Researcher: The target is the UXT homolog protein from Syrphini, with this sequence: MMDKVSKENIESYINDTLKEEIKRLDQYIQAYNEEIMEFVQLKNSIEALQKKGGEKLKTQMNIGGRCFMKAEVQNTDKIIIDVGKSCFVEFTMVEAIKFLNFKITVLTKECQVIRDESIKQRSNVKLTMVLS

The starting binder is an antibody Fv: VH: DVQLQESGPSLVKPSQTLSLTCSVTGDSITDEINSWIRKFPGNRLEYMGYVLDEEAFAYNPSLKSRISITRDTSKNQYYLDLNSVTTEDTATYYCANTIRLYWGQGTLVTVSA VL: DIVLTQSPATLSVTPGNSVSLSCRASQSVGFRLHWYQQKSHESPRLLIKYVYVLQSGIPSRFSGSGSGTDFTLSINSVETEDFGMYFCQQTVSPPYTFGGGTKLEIK

Predicted starting complex, target first:
């Protein structure tokens, strides 16, 4: 059995390193889930627009800083999507859905990499506690 | 275990097309960011591009007119074609997965007359 | 393209001393910043992914910190096996660019 000093070293490692890493991983997972949800909701909205076929669209346009402008679009053949903080791209509805499927697929796989790392760290905490 | 293995010629003449194959074992290339990366003699790394599927790929703008990255899921392989090479394309070429961040061993390709 | 600027280009250190390597991004890369070590004639070895996550088999003397545009790889008590090239990579948006590298060498 380990002495008191070795036990205190193990507890410090658990608290200061392993648990902090788990917190960061959980925050990353949450950020991924929020981003995925946003793209899924956008995809659903675009699919609904496809079913309406050429009707006028009334919407609110986000112009930044919690500011919105009411807008009416007379032709919904193309839409503009923020593909990154500084890059906006014009798409047809078909192109937009393909792009969103790509983003959802990649983000889901990246999130799974982070989930797998979280499982490893949680297992390391449990194993470290057992050995102490 | 996942392994990525580059294969292709080690010597290519100027103006020809450099063609490399990445063979992947231990995991599928489907729904992955299948990348090519090269290291120049001065230890500079350049990200060349990736293929996810036939409609989802991206190339470094510095190479866009010369590069093509394709895949064959039935062979679990993906490919690099770099057209019109010059001696400045001499580098060690790596295939890599950019979601999971693992790399092949690399293959040196020399472009000379 | 997101530009990653690593500094210093070369860092000379006596084994046993601690060092910090800088990577600065031209725009925010969030947490999608990774560190590699590359020794002569070898493939890059992943040290740290997602700013902080130390890879299996990498000594605990390596650590990462930072956020947004400013990132640091720290090596506590450098050992002779640590000499070589160090690269950062962003995976926020393609092309998934690398920094120019820092050479860590014996003083």
């Amino acid at each position: 059995m380990m002495d008191k000093v070795s036990k205190e070293n193990i507890e410090s490692y658990i608290n200061d390193t392993l648990k902090e890493e788990i917190k960061r991983l959980d925050q990353y997972i949450q950020a991924y889930n929020e981003e995925i949800m946003e793209f899924v909701q956008l995809k659903n909205s675009i699919e609904a627009l496809q079913k309406k076929g050429g009707e006028k669209l009334k919407t609110q346009m986000n112009i930044g800083g919690r500011c919105f402008m009411k807008a009416e679009v007379q032709n919904t053949d193309k839409i503009i999507i923020d593909v990154g903080k500084s890059c906006f791209v014009e798409f047809t509805m078909v192109e937009a859905i393909k792009f969103l499927n790509f983003k959802i697929t990649v983000l889901t796989k990246e999130c799974q990499v982070i989930r797998d790392e979280s499982i490893k760290q949680r297992s390391n905490v449990k194993l470290t506690m057992v050995l102490s | 275990d996942v392994q990525l293995q580059e294969s292709g010629p080690s010597l290519v003449k100027p103006s020809q097309t450099l063609s490399l194959t990445c063979s992947v074992t231990g995991d599928s290339i489907t729904d992955e960011i299948n990348s090519w990366i090269r290291k120049f003699p001065g230890n500079r790394l350049e990200y060349m591009g990736y293929v996810l599927d036939e409609e989802a790929f991206a190339y470094n703008p510095s190479l866009k007119s010369r590069i093509s990255i394709t895949r064959d899921t039935s062979k679990n392989q993906y490919y690099l074609d770099l057209n019109s090479v010059t001696t400045e394309d001499t580098a060690t070429y790596y295939c890599a997965n950019t979601i999971r961040l693992y790399w092949g061993q690399g293959t040196l390709v020399t472009v000379s007359a | 393209d997101i530009v990653l600027t690593q500094s210093p280009a070369t860092l000379s250190v006596t084994p046993g001393n601690s060092v910090s390597l800088s990577c600065r991004a031209s725009q925010s890369v969030g947490f999608r910043l990774h560190w590699y070590q590359q020794k002569s004639h070898e493939s890059p070895r992943l040290l740290i992914k997602y700013v902080y996550v130390l890879q299996s088999g990498i000594p605990s003397r390596f650590s990462g910190s930072g956020s947004g545009t400013d990132f640091t790889l720290s090596i506590n008590s450098v050992e002779t096996e640590d000499f070589g090239m160090y690269f950062c990579q962003q995976t926020v948006s393609p092309p998934y660019t690398f920094g120019g590298g820092t050479k860590l060498e014996i003083k």

Where does it sit?

Modeller: On a helical surface. The heavy chain meets target Lys98, Phe102, Val106 and Lys109, while the light chain covers target Tyr28, Tyr32 and Ile114 and the acidic Glu35, Glu110 and Glu117. Numbering is sequential along each chain, not by an antibody scheme. The structures and binding effects, however plausible, are all computed rather than measured.

Researcher: Light-chain Tyr52, in CDR-L2, rests against target Arg24 and Tyr28. Is binding preserved, improved or reduced following Tyr52Arg?

Modeller: Preserved, in the prediction, so the parent stays. Arginine keeps contact with target Arg24, despite their like charges, and loses Tyr28. Light-chain Phe31 gains target Ala31, which may compensate.

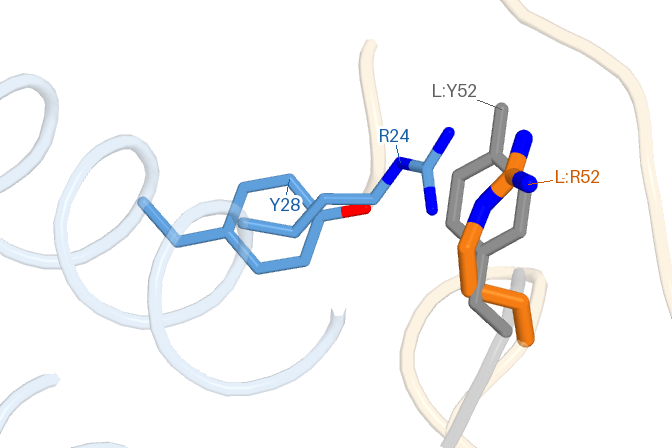
Light-chain Tyr52Arg beside target Arg24 and Tyr28, with the old side chain gray, the new one orange and target residues blue. These views use one predicted model apiece and draw its polar contacts as dashes; the description keeps to bonds found in a majority of the models.

Researcher: Heavy-chain Glu32, in CDR-H1, forms a salt bridge with target Lys109. What is the impact of Glu32Val?

Modeller: Predicted binding strength decreases sharply, and the substitution is discarded. The mutant cannot be placed reliably on the target. Valine has no charge to offer the lysine, so the missing bridge is a likely cause.

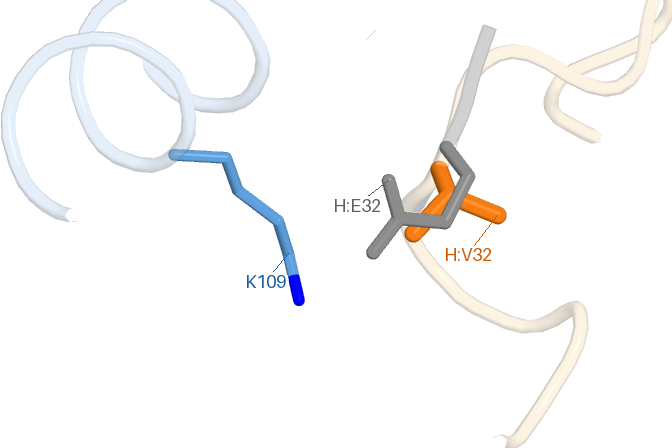
Heavy-chain Glu32Val with target Lys109.

Researcher: Light-chain Pro95, in CDR-L3, has no consistent contact with the target. Should I expect Pro95Leu to leave binding intact, or change it?

Modeller: Expect a large change for the worse; the parent stays. No dependable bound arrangement emerges, and contacts don't explain why. Proline restricts the backbone, so it may hold the loop in shape.

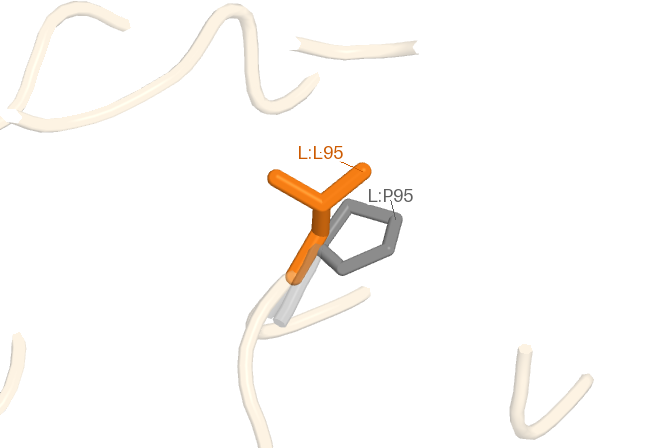
Light-chain Pro95Leu laid onto the parent's pose, with no target residue near enough to draw.

Researcher: Light-chain Lys49, in the framework, makes a salt bridge with target Glu117. Would dropping Lys49Tyr from the panel mean missing a better binder?

Modeller: Yes, keep it; it is predicted to bind better and becomes the parent. Tyrosine hydrogen-bonds to target Glu117 instead. Light-chain Tyr50 trades its backbone hydrogen bond to target Tyr28 for packing and a hydrogen bond with target Tyr32, and light-chain Phe31 gains target Ala31. The benefit may come from these neighbours settling more closely while the glutamate keeps a partner.

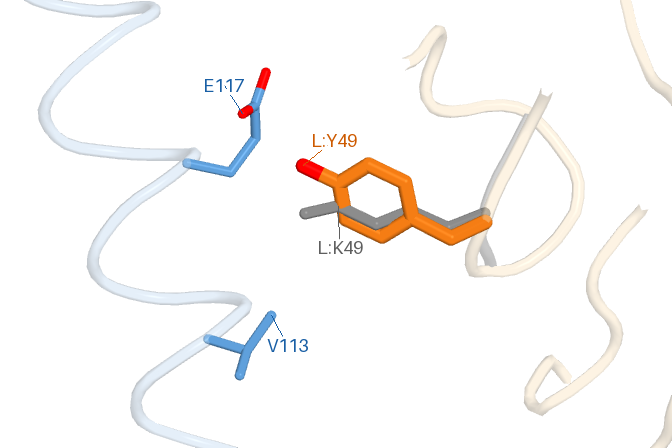
Light-chain Lys49Tyr with target Val113 and Glu117.

Researcher: Heavy-chain Glu55, in CDR-H2, lies along target Lys98 and pairs with its charge. Is Glu55Asp bad news for binding?

Modeller: Neither good nor bad, as modelled, so the parent is unchanged. The shorter aspartate loses the packing but keeps the salt bridge, suggesting that the extra length matters little.

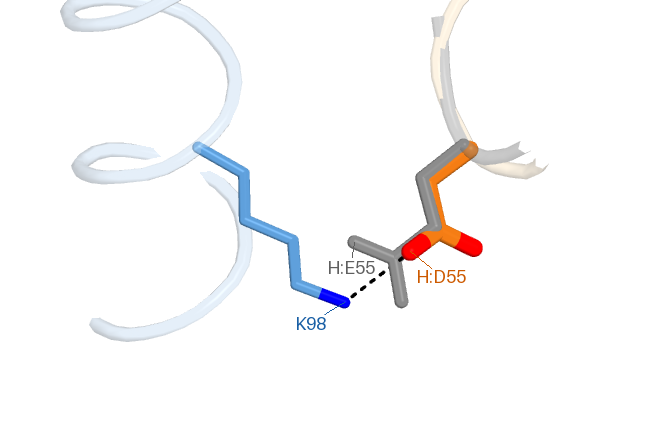
Heavy-chain Glu55Asp with target Lys98.

Researcher: Next door, heavy-chain Ala56 touches target Phe102. Does Ala56Gly preserve, improve or reduce binding?

Modeller: It preserves predicted binding, and alanine stays. Glycine only grazes the ring, so the methyl group probably contributes little.

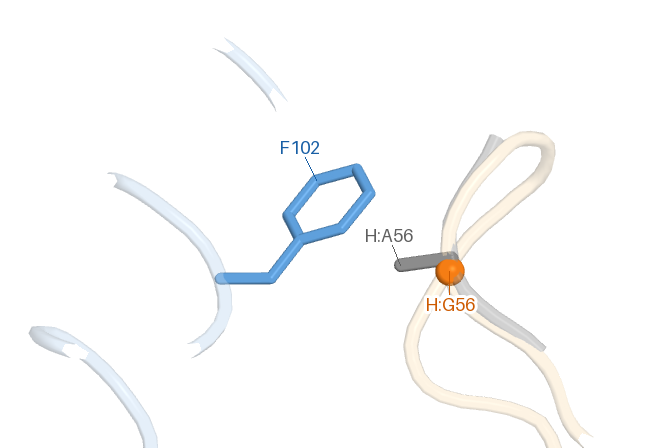
Heavy-chain Ala56Gly with target Phe102.

Researcher: Light-chain Arg32, in CDR-L1, bridges to target Glu35 and Glu110, and both packs and hydrogen-bonds with target Tyr32. What does Arg32Lys do to binding strength?

Modeller: Computed strength is essentially unaffected, and arginine stays. Lysine keeps the target Tyr32 packing and Glu110 bridge, but loses the hydrogen bond and the Glu35 bridge. Light-chain Tyr50 regains its backbone bond to target Tyr28. A long, positive side chain seems sufficient.

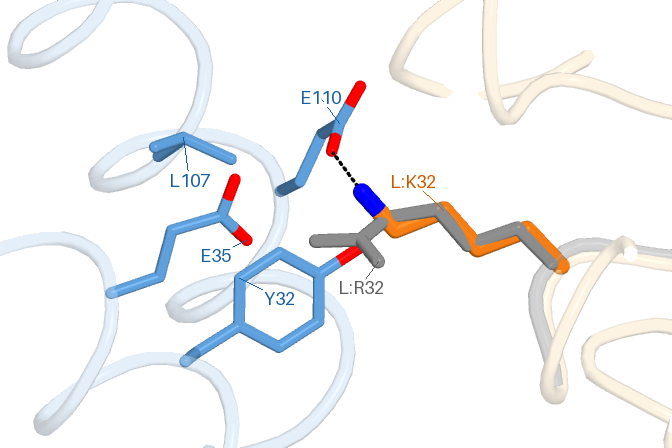
Light-chain Arg32Lys with target Tyr32, Glu35, Leu107 and Glu110.

Researcher: Light-chain Tyr50, in CDR-L2, nestles against target Tyr28, Tyr32 and Ile114, hydrogen-bonding to Tyr32. Will Tyr50Arg leave binding intact, or change it?

Modeller: Change it, much for the worse in the prediction, so tyrosine stays. Arginine still touches target Tyr28 and Ile114, hydrogen-bonds to Tyr32 and adds a backbone bond to Tyr28, but no longer packs against Tyr32. Two neighbouring hydrogen bonds also disappear: light-chain Arg32 to target Tyr32, and light-chain Tyr49 to target Glu117. The ring probably organises this cluster in a way a flexible, charged chain cannot.

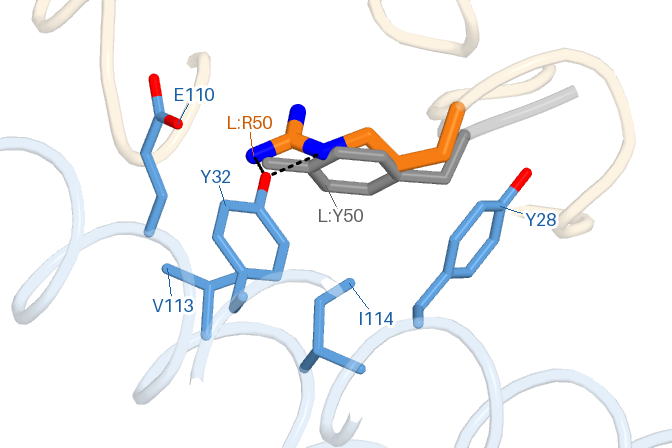
Light-chain Tyr50Arg with target Tyr28, Tyr32, Glu110, Val113 and Ile114.

Researcher: Heavy-chain Thr30, in CDR-H1, makes a backbone hydrogen bond to target Lys109. If I drop Thr30Trp, do I miss a better binder?

Modeller: No, it is predicted to bind about the same, and the parent stands. Tryptophan only brushes target Lys109, while heavy-chain Arg100 no longer sits close to that like charge. The lost bond and eased repulsion may cancel.

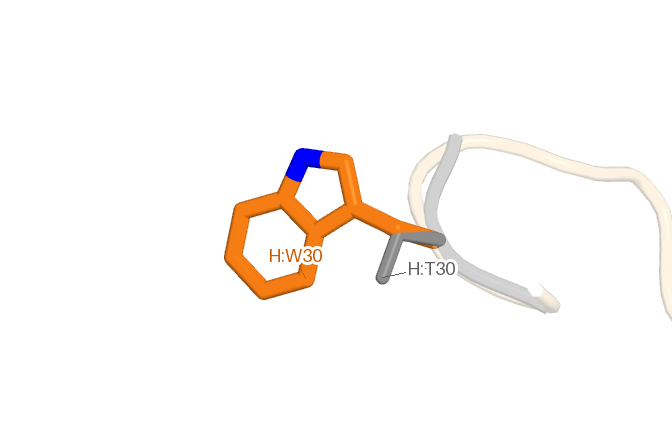
Heavy-chain Thr30Trp, with no target residue near enough to draw.

Researcher: Heavy-chain Leu52, in CDR-H2, leans on target Phe102. Is Leu52Tyr bad news?

Modeller: No, it's good news for predicted binding, and this mutant becomes the parent. Tyrosine keeps target Phe102 and also reaches Val106, although light-chain Gln27 loses its packing against target Lys85. The larger ring likely covers the hydrophobic patch more fully.

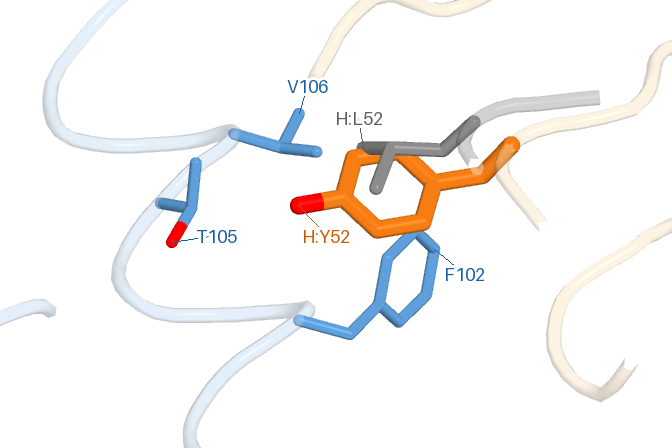
Heavy-chain Leu52Tyr with target Phe102, Thr105 and Val106.

Researcher: Heavy-chain Ile33, in CDR-H1, also contacts target Phe102 and Val106. Is binding preserved, improved or reduced following Ile33Gly?

Modeller: Reduced, as modelled, so isoleucine stays. Glycine makes no lasting contact. Heavy-chain Asp31 and Ile99 also lose target Thr105 and Val106 respectively, and heavy-chain Glu32 loses its salt bridge. Isoleucine's bulk appears both to cover the patch and to support its neighbours.

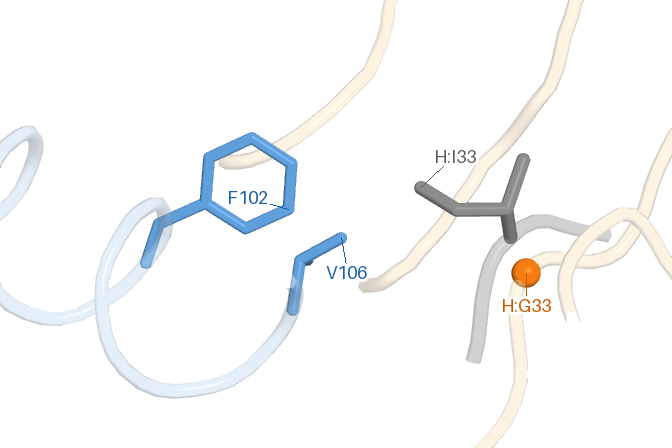
Heavy-chain Ile33Gly with target Phe102 and Val106.

Researcher: In the parent, heavy-chain Glu32 still pairs with target Lys109. What is the impact of Glu32Leu?

Modeller: Computed binding strength decreases, and glutamate stays. Leucine finds no stable partner. Heavy-chain Asp31 takes over the bridge but loses target Thr105, and heavy-chain Tyr52 and Ile99 lose target Val106, while light-chain Tyr52 gains target Leu25. Taken with valine, this suggests that a hydrophobic residue cannot stand in for the acid, even when a neighbour supplies the charge.

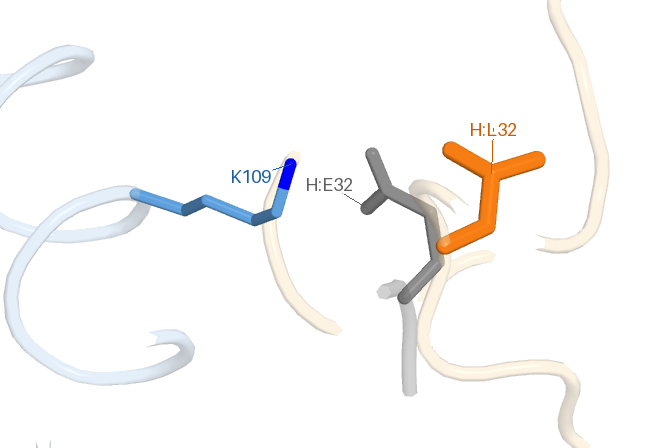
Heavy-chain Glu32Leu with target Lys109.

Researcher: Heavy-chain Tyr52 spans target Phe102 and Val106. Should I expect Tyr52Ile to leave binding intact, or change it?

Modeller: Expect a change for the worse; tyrosine stays. Isoleucine only skims target Val106 and loses Phe102, as do heavy-chain Ile33 and Tyr50. A shorter side chain that branches near the backbone probably fits this patch less well.

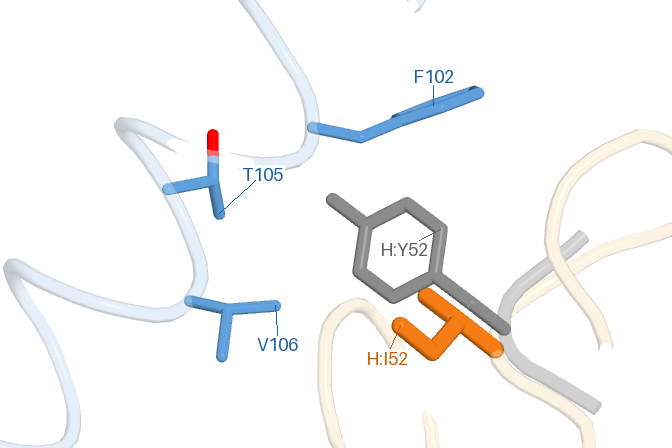
Heavy-chain Tyr52Ile with target Phe102, Thr105 and Val106.

Researcher: Light-chain Tyr52 now touches target Glu21, Arg24 and Tyr28 and hydrogen-bonds to the backbone of target Glu21 and Leu25. Would dropping Tyr52Ser mean missing a better binder?

Modeller: No, its predicted binding is about the same, and the parent is kept. Serine retains only a glancing contact with target Arg24. The contacts don't explain why losing so much costs so little.

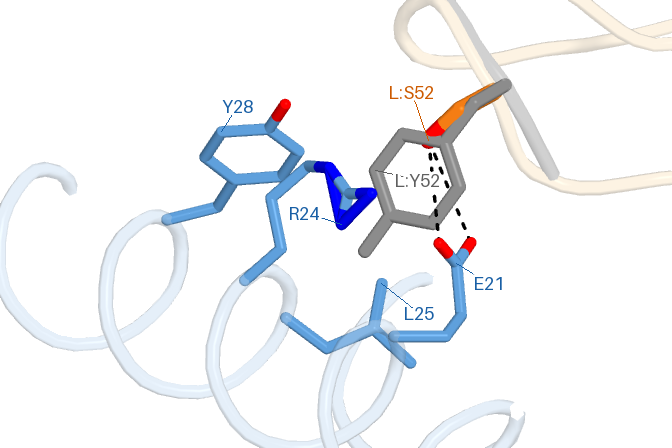
Light-chain Tyr52Ser with target Glu21, Arg24, Leu25 and Tyr28.

Researcher: Starting from that same light-chain tyrosine and its contacts, is Tyr52His bad news?

Modeller: Neither good nor bad in the prediction, so tyrosine remains. Histidine rests against target Arg24 and Tyr28 and hydrogen-bonds to Glu21 and Tyr28. With arginine and serine also tolerated, this position seems to contribute little.

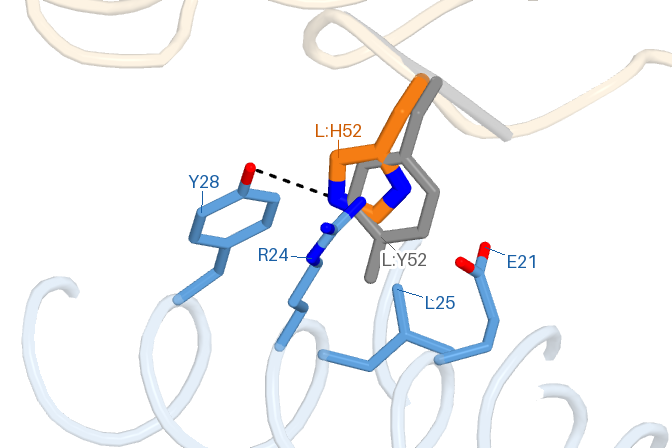
Light-chain Tyr52His with target Glu21, Arg24, Leu25 and Tyr28.

Researcher: Light-chain Gln27, in CDR-L1, hardly reaches target Lys85. Does Gln27Tyr preserve, improve or reduce binding?

Modeller: It preserves modelled binding and is not carried forward. Tyrosine does lie against target Lys85, but that loop contact is probably too peripheral to matter.

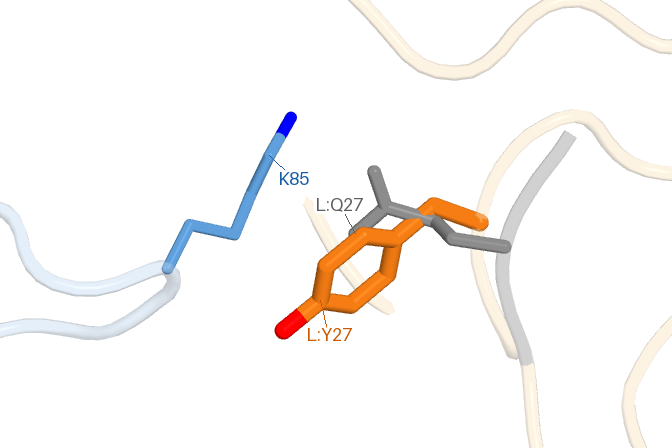
Light-chain Gln27Tyr with target Lys85.

Researcher: Which design is best overall?

Modeller: The one carrying light-chain Lys49Tyr and heavy-chain Leu52Tyr. It is predicted to bind far better than the start, with a confidently modelled interface. Its sequence is: VH: DVQLQESGPSLVKPSQTLSLTCSVTGDSITDEINSWIRKFPGNRLEYMGYVYDEEAFAYNPSLKSRISITRDTSKNQYYLDLNSVTTEDTATYYCANTIRLYWGQGTLVTVSA VL: DIVLTQSPATLSVTPGNSVSLSCRASQSVGFRLHWYQQKSHESPRLLIYYVYVLQSGIPSRFSGSGSGTDFTLSINSVETEDFGMYFCQQTVSPPYTFGGGTKLEIK

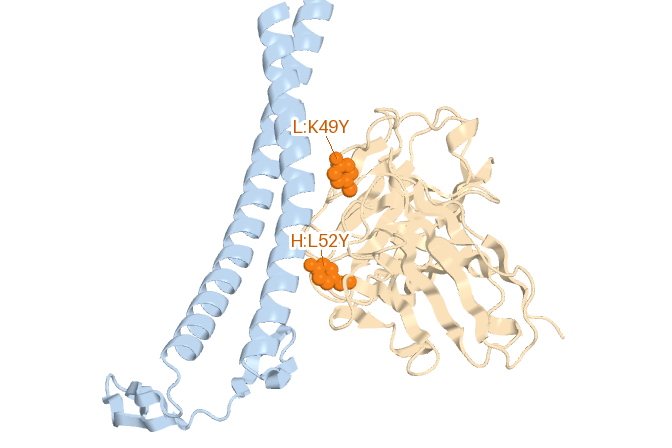
The final complex, with the target pale blue, the binder pale orange and side chains that differ from the start as orange spheres.

Researcher: What does this target want from a binder?

Modeller: The predictions favor two well-packed patches supported by polar contacts. Over target Phe102 and Val106, they favor an aromatic ring at heavy-chain 52 and hydrophobic bulk at heavy-chain 33, with an acid at heavy-chain 32 for target Lys109. Around target Tyr28, Tyr32 and Ile114, they favor tyrosine at light-chain 50, with another at light-chain 49 to touch target Val113 and hydrogen-bond to Glu117.

Arginine or lysine serves at light-chain 32, and either acid at heavy-chain 55, though neither position is tested without its charge. Light-chain 27 and 52 and heavy-chain 30 and 56 tolerate the substitutions tried. The predictions argue against valine or leucine at heavy-chain 32, glycine at heavy-chain 33, isoleucine at heavy-chain 52, arginine at light-chain 50, and leucine in place of light-chain Pro95, even though that proline has no regular contact with the target.